The target is an ArsR family transcriptional regulator from Chloroflexota.

Target sequence: MSRKMSVIDDFAALLEATEVMQQLRKSLKEEPAHLLGDICRQYQGTGQPVPDHHLHFVGYMGEAALKALLSVGLIRRQPGGRLSLYCYEPTPEGLEQFERLNADGFYPR

Starting minibinder sequence: SRLERELRRAIEEVAREAEDPDDFIEMLIERVEEIAEENGVDLEDVADLALEILNEMKGEVVGILLKSMPKLFAEFVFELQ

Predicted structure:
Amino acid sequence: MSRKMSVIDDFAALLEATEVMQQLRKSLKEEPAHLLGDICRQYQGTGQPVPDHHLHFVGYMGEAALKALLSVGLIRRQPGGRLSLYCYEPTPEGLEQFERLNADGFYPR
Amino acid sequence: SRLERELRRAIEEVAREAEDPDDFIEMLIERVEEIAEENGVDLEDVADLALEILNEMKGEVVGILLKSMPKLFAEFVFELQ
């Protein structure tokens, strides 16, 4: 086979090993789970949907995580009050995922 | 240099367009191959330079990718089920 294929394979492996790719994959897996935990813990504490101004956002990543949780049905959005445009509560599936991650030790105490 | 600037621009463009980390790698490989051919430079040399530039840019690239990859949050959540 050509030397080009060997160089390409090596380049792909080195790209995967970069700190950029490792940090990206870690952040993408963890941010939705952190936001889910924040919503679930607040909801369990108050018994009320969580207003958007009570969310602990991490900039634009927080907005992306919120949209992802909505899109896969782990949380649902409702109209907010005068202080918040929206509020959020976990679905039954969202609570199940939260309890599983919590049992697995994902959330710090 | 001109090649360094071209590669930095390519990394930024791929980061904005990639749908996930695997897509980023595949698209960047394609761009590096094109740049090497267009500039008459050995592929291995361009690939090595691209890795060096990527490492220099790392926080910047991660920021671009995180803004452009909302689909990965959905995939992450599905993996939990």
């Amino acid at each position: 086979m050509s030397r080009k294929m060997s160089v390409i394979d090596d380049f792909a492996a080195l790209l995967e090993a970069t700190e950029v790719m490792q940090q990206l994959r870690k952040s993408l897996k963890e941010e939705p789970a952190h936001l889910l935990g924040d919503i679930c813990r607040q909801y369990q504490g108050t018994g009320q949907p969580v207003p958007d101004h009570h969310l602990h956002f991490v900039g634009y990543m927080g907005e992306a995580a919120l949209k992802a949780l909505l899109s896969v049905g782990l949380i649902r959005r409702q109209p907010g009050g005068r202080l918040s445009l929206y509020c959020y509560e976990p679905t039954p599936e969202g609570l199940e995922q939260f309890e599983r991650l919590n049992a697995d030790g994902f959330y710090p105490r | 240099s001109r090649l360094e600037r071209e590669l930095r621009r390519a990394i930024e463009e791929v980061a904005r367009e990639a749908e996930d980390p695997d897509d980023f790698i595949e698209m960047l490989i394609e761009r590096v191959e094109e740049i090497a051919e267009e500039n008459g430079v050995d592929l291995e040399d361009v690939a090595d330079l691209a890795l060096e530039i990527l490492n220099e840019m790392k926080g910047e690239v991660v920021g671009i990718l995180l803004k452009s990859m909302p689909k990965l949050f959905a995939e992450f959540v599905f993996e939990l089920q």

All structures and binding effects described here are model predictions, and experiments might show otherwise.

## Mutant 1

With I25->L, computed binding goes down relative to the starting design, the initial baseline. In binder helix 2, I25 lies against target A12, L15, E16 and M21, whereas leucine reaches only L15 and M21. The two side chains are equally large and nonpolar, so the branching of isoleucine probably fits this site better. The mutation is dropped.

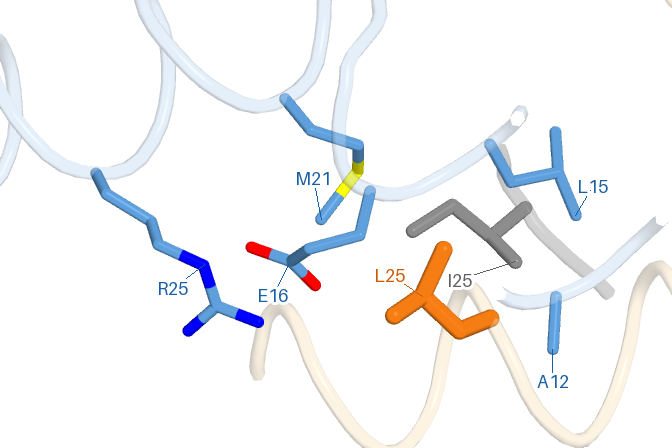
I25->L beside target A12, L15, E16 and M21, with the old side chain gray, the new one orange and target residues blue. In every panel, a dashed line is a polar contact in that particular model; a bond that most other predictions lack is treated as absent in the text.

## Mutant 2

L28->F + K58->V leaves computed binding about the same. Phenylalanine in binder helix 2 keeps the leucine's contact with target L15 and adds F11. In the binder loop, valine gives up the lysine's salt bridge to target E19 but still touches E19 and V20. The effects may cancel, or both may be small. Neither mutation is kept.

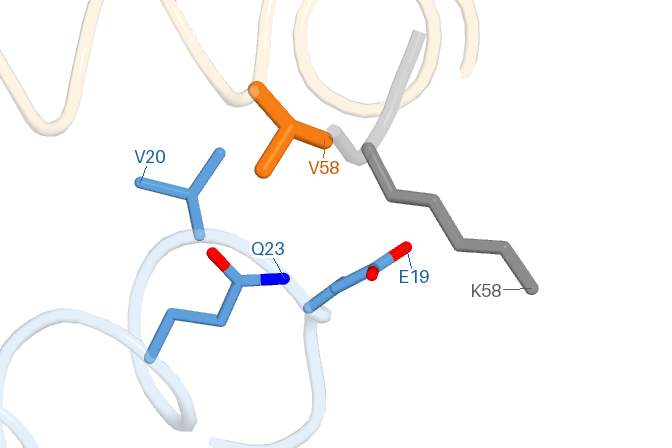
K58->V near target E19, V20 and Q23.

## Mutant 3

Computed binding goes up with L65->G + V77->L. Binder loop residue L65 rests on target L24, while glycine only grazes target L28 and binder I64 takes over the L24 contact. In helix 4, the longer side chain at 77 trades target V72 and L74 for Q97 and L101. Binder L66 gains target A64, and binder L54, K58 and V61 lose contacts with target E19 or V20.

A flexible glycine may let helix 4 settle differently, or leucine may supply useful reach; the pair does not separate these explanations. This mutant becomes the baseline.

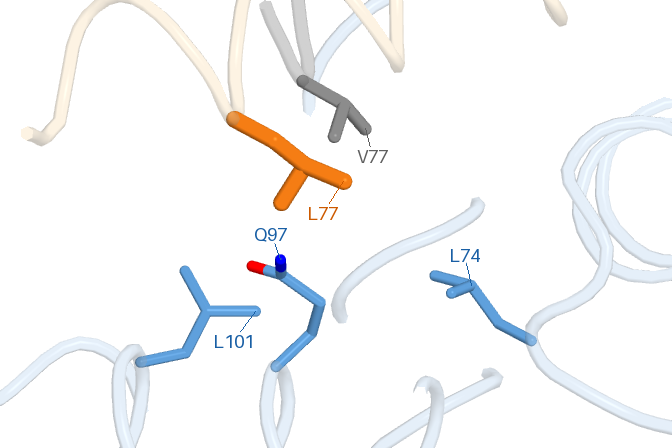
V77->L with target L74, Q97 and L101, the old binder overlaid on the new pose.

## Mutant 4

A47->Q makes no appreciable difference to computed binding. Glutamine in binder helix 3 touches target F11 just as alanine does, while binder L28 and A50 lose their contacts with that ring. The larger, polar side chain appears tolerated here but brings no new partner, and A47 stays.

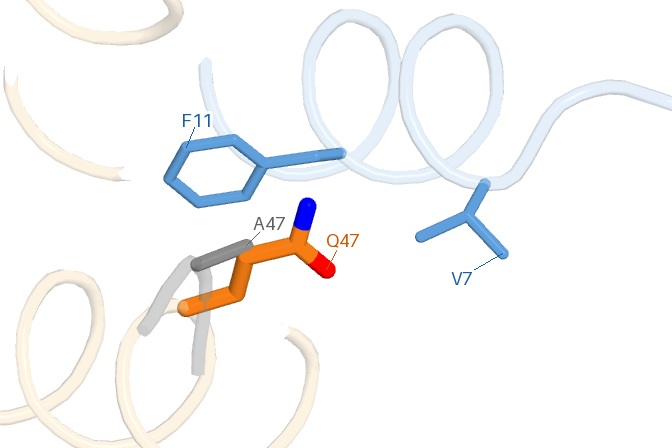
A47->Q beside target V7 and F11.

## Mutant 5

For L66->P + F76->L, computed binding goes down sharply, and the complex can no longer be modelled with confidence. Both positions lie in binder helix 4, where baseline L66 contacts target Y60, M61 and A64, and F76 contacts target K29, E30 and F106. Proline could distort the backbone, and leucine offers less surface than an aromatic ring. Either might be responsible, and both are discarded.

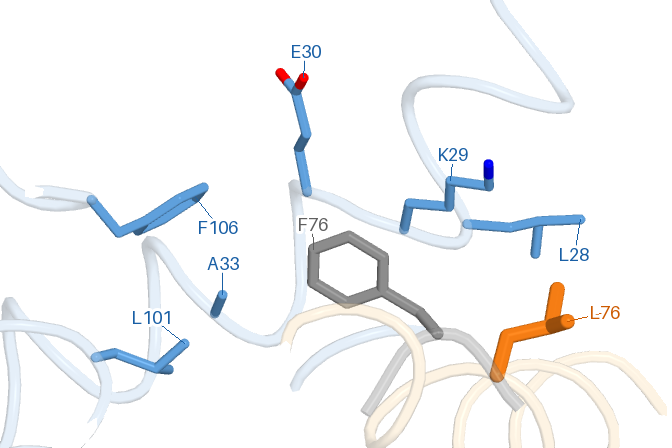
F76->L among target L28, K29, E30, A33, L101 and F106.

## Mutant 6

Under I64->K + L77->V, computed binding goes down. Binder loop residue I64 covers target L24, but lysine leaves it and merely brushes target Y60. Restoring valine at 77 exchanges target Q97 and L101 for P32. The binder also shifts, and its L66 loses target M61 and A64. A charge in place of a nonpolar contact is a plausible cause, though the shorter residue at 77 may contribute. The baseline is unchanged.

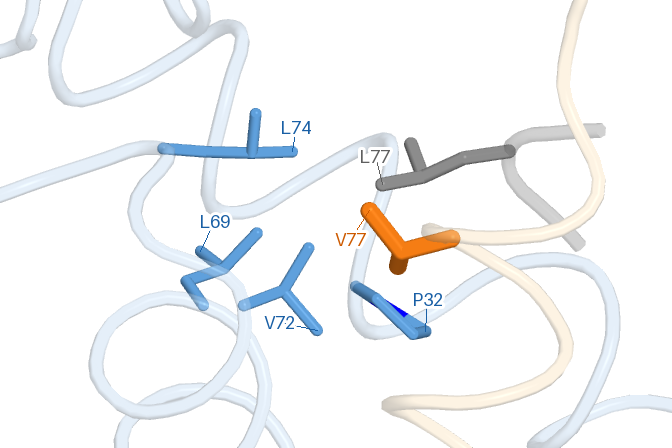
L77->V near target P32, L69, V72 and L74, the old binder overlaid on the new pose.

## Mutant 7

P70->A makes computed binding go down. Proline, early in binder helix 4, sits against target A68 and S71, whereas alanine makes only glancing contact with S71 and V72. Binder M69 also loses target P32 and A64, although binder L54, K58 and V61 regain their contacts around target E19 and V20. The rigid ring may help position its neighbor M69, and proline is retained.

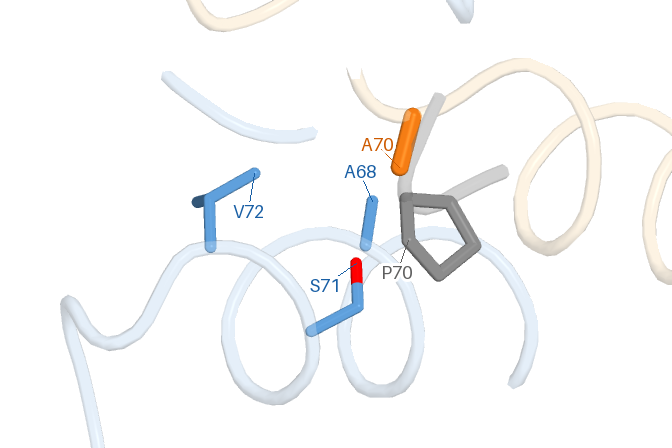
P70->A beside target A68, S71 and V72.

## Mutant 8

Computed binding goes down steeply with F24->P + F73->H, and no reliable placement of the binder emerges. In the baseline, F24 of binder helix 2 touches target M21, and F73 of helix 4 sits among target P32, A33, L69 and L74. Proline may disrupt helix 2, while histidine brings polarity to a nonpolar site. Their shares of the loss are unknown, and neither is adopted.

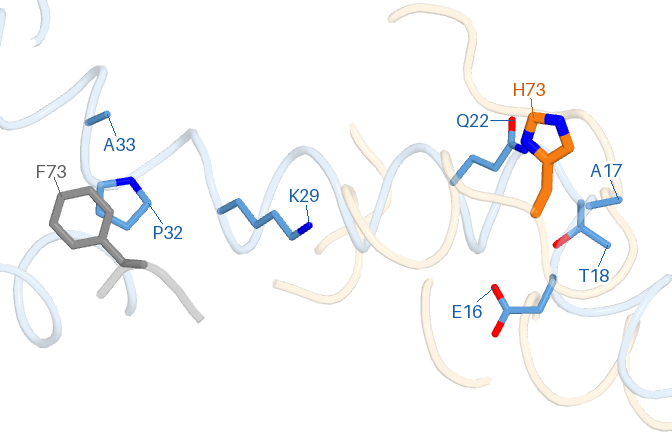
F73->H overlaid on the baseline pose, with target residues including K29, P32 and A33.

## Mutant 9

With F73->G alone, computed binding goes down. The binder loses the ring that fills the space between target P32, A33, L69 and L74, and glycine scarcely reaches target V72. Binder I64 and L66 also lose target L24 and A64, respectively. An emptied hydrophobic site is the likely explanation, perhaps compounded by glycine's poor helix propensity. F73 stays.

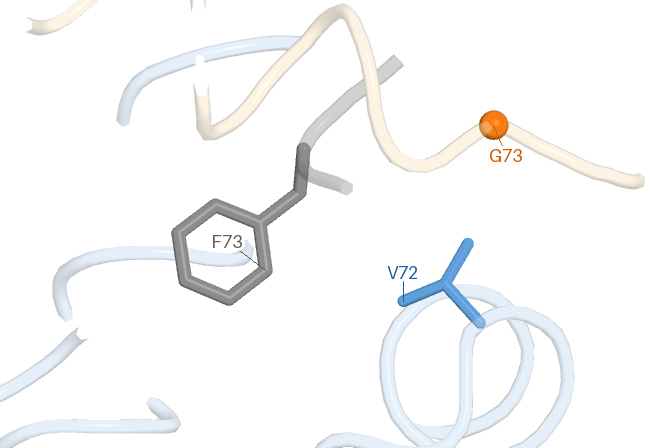
F73->G near target V72, the old binder overlaid on the new pose.

## Mutant 10

E33->M holds computed binding roughly level. Glutamate in binder helix 2 forms a salt bridge with target K4 and lies against I8, and methionine keeps only the I8 contact. Elsewhere, a backbone hydrogen bond appears between binder L80 and target R100. The salt bridge seems dispensable or offset by other changes, and the mutation is not carried forward.

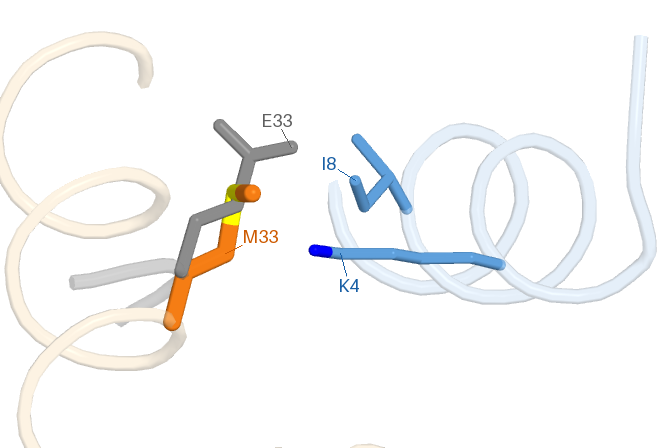
E33->M beside target K4 and I8.

## Mutant 11

In the V32->M + F73->W mutant, computed binding goes down. Methionine in binder helix 2 keeps the valine's contact with target F11. Tryptophan retains target P32, A33 and L74, exchanges L69 for K29, and hydrogen-bonds to the backbone of target L28 and K29. Meanwhile, binder I25 and I29 lose target A12, and binder L28 loses L15. Added bulk at either position may loosen the fit of helix 2, outweighing the new hydrogen bonds. Both mutations are dropped.

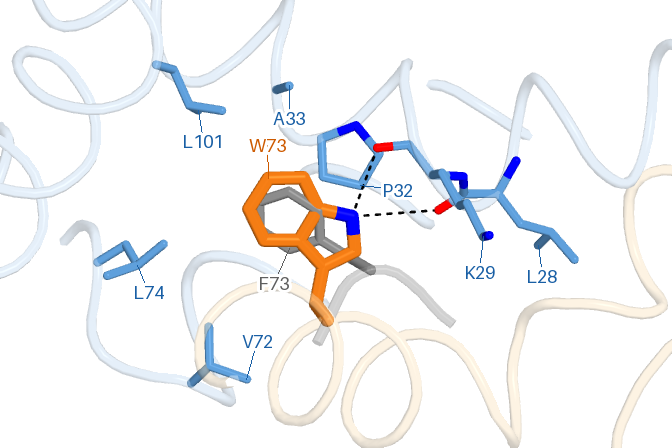
F73->W among target L28, K29, P32, A33 and L74.

## Mutant 12

P21->V + F76->P sends computed binding far down. At the start of binder helix 2, valine keeps the proline's contacts with target L24 and R25 and swaps target L28 for M21. Proline at 76 has no persistent partner, where phenylalanine meets target K29, E30 and F106. Losing that ring and interrupting helix 4 seems the likelier cause, although neither mutation is tested alone. The baseline stands.

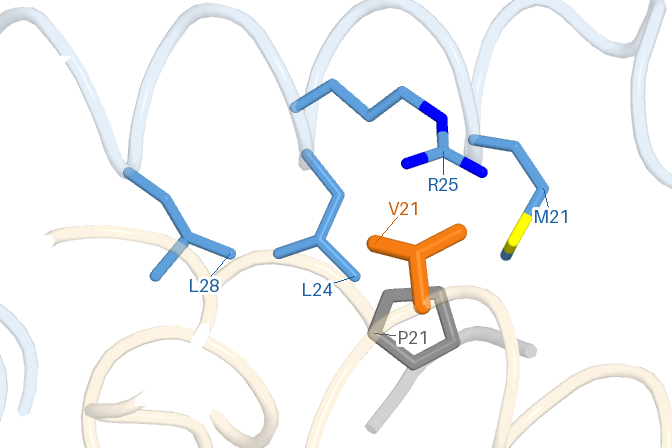
P21->V beside target M21, L24, R25 and L28.

## Mutant 13

Computed binding goes down by a wide margin with F24->R, which yields no trustworthy model of the complex. Binder F24 contacts only target M21, too little to readily explain such a loss. The ring may also support the binder's own fold, a role that would suit neither arginine nor the proline of mutant 8. Phenylalanine is kept.

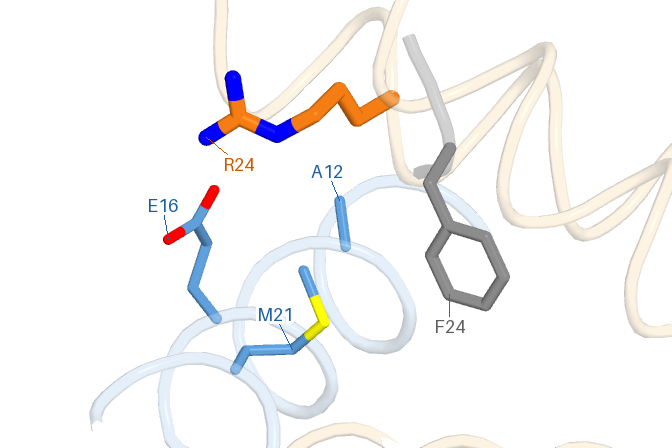
F24->R overlaid on the baseline pose, near target A12, E16 and M21.

## Mutant 14

With L72->A, computed binding goes up. Leucine in binder helix 4 touches target L28, and the smaller alanine touches both L28 and K29. Binder M69 gains target M61, and binder L54 regains target V20. Removing bulk probably lets the helix lie closer to the target, and alanine is well suited to a helical backbone. This mutant becomes the baseline.

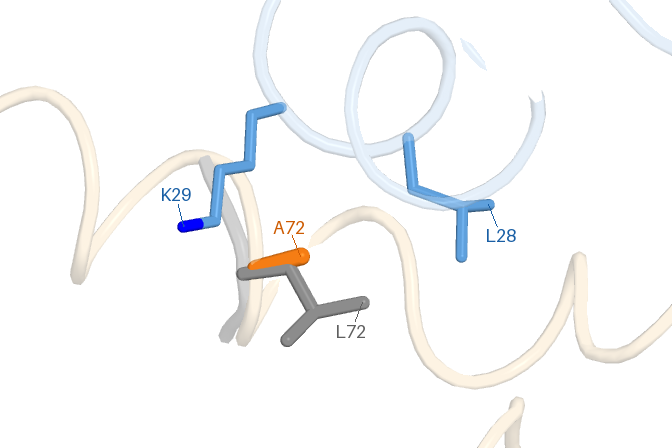
L72->A beside target L28 and K29.

## Mutant 15

A47->Q + P70->A drives computed binding down sharply. Glutamine again keeps target F11, while alanine replaces the proline's packing against target A68 with faint contacts to target L28, M61, A64 and A68. Binder L28, E33 and L43 lose contacts with target F11, I8 and K4, respectively. The earlier single mutants point toward P70->A, but the loss is larger here, so glutamine or the changed baseline may add to it. Neither mutation is kept.

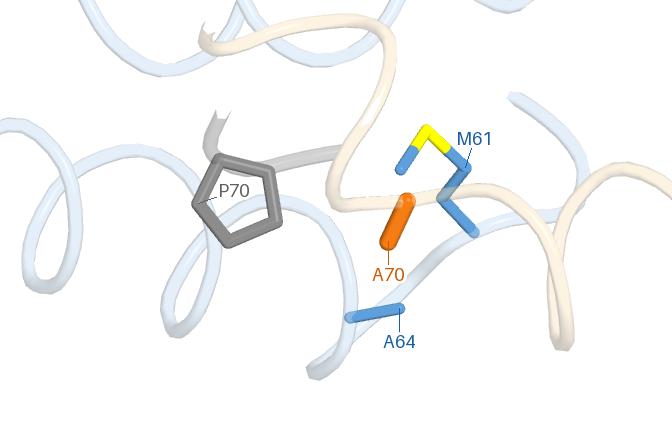
P70->A near target M61 and A64, the old binder overlaid on the new pose.

## Mutant 16

Computed binding is essentially unchanged by K58->E. In this baseline, the binder's loop lysine only skims target E19 and V20, and glutamate only skims V20. Tolerance of a charge reversal suggests that this position contributes little, in keeping with mutant 2. K58 remains.

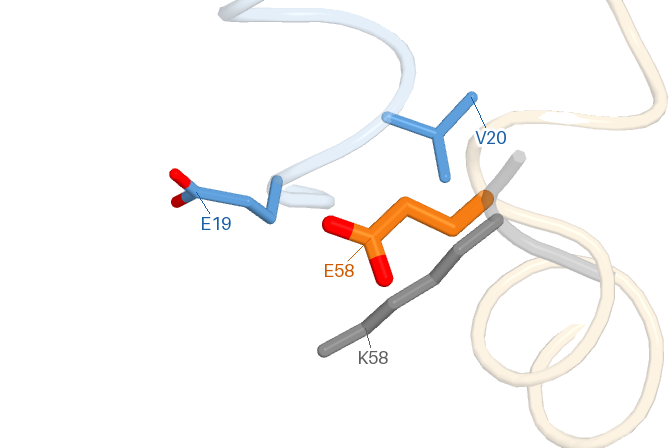
K58->E near target E19 and V20.

## The best design

Mutant 14 is the best design overall and carries L65->G + L72->A + V77->L. Its computed binding is far above that of the starting design, and its interface is modelled with confidence.

Final sequence: SRLERELRRAIEEVAREAEDPDDFIEMLIERVEEIAEENGVDLEDVADLALEILNEMKGEVVGIGLKSMPKAFAEFLFELQ

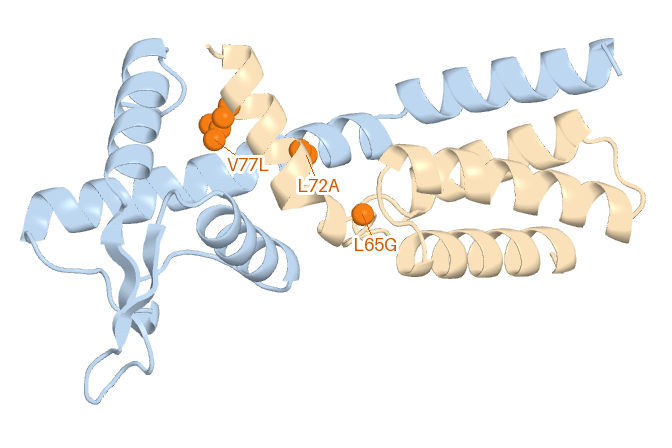
The whole final complex, with the target pale blue, the binder pale orange and side chains that differ from the start as orange spheres.

## What the target favors

The predictions favor a largely nonpolar interface covering two regions. In the first, binder helices 2 and 3 cover target I8, F11, A12, L14, L15 and M21, using F24, I25, L28, I29, V32 and L51. Phenylalanine at 24 and isoleucine at 25 are preferred to the alternatives tried. Salt bridges from acidic binder residues to target R3, K4 and R25 border this region, although the one from E33 can be lost at no evident cost. Binder position 58 shows no clear charge preference.

In the second region, binder I64, L66 and M69 provide hydrophobic contacts across target L24, L28, P32, Y60, M61 and A64. Helix 4 does best with proline at 70, a small alanine at 72 facing target L28 and K29, and phenylalanine at 73 among target P32, A33, L69 and L74. Binder F76 extends the interface to target L101 and F106, and both mutants replacing it fare poorly, each with a second mutation. G65 and L77 are favored as a pair, though neither has a steady target contact in the final model.

The predictions argue against removing the rings at binder positions 24, 70 and 73, and against restoring bulk at 72. Less conclusively, because these come only from paired mutations, they also discourage new prolines in the binding helices, a charge at 64, and enlarging 32 and 73 together.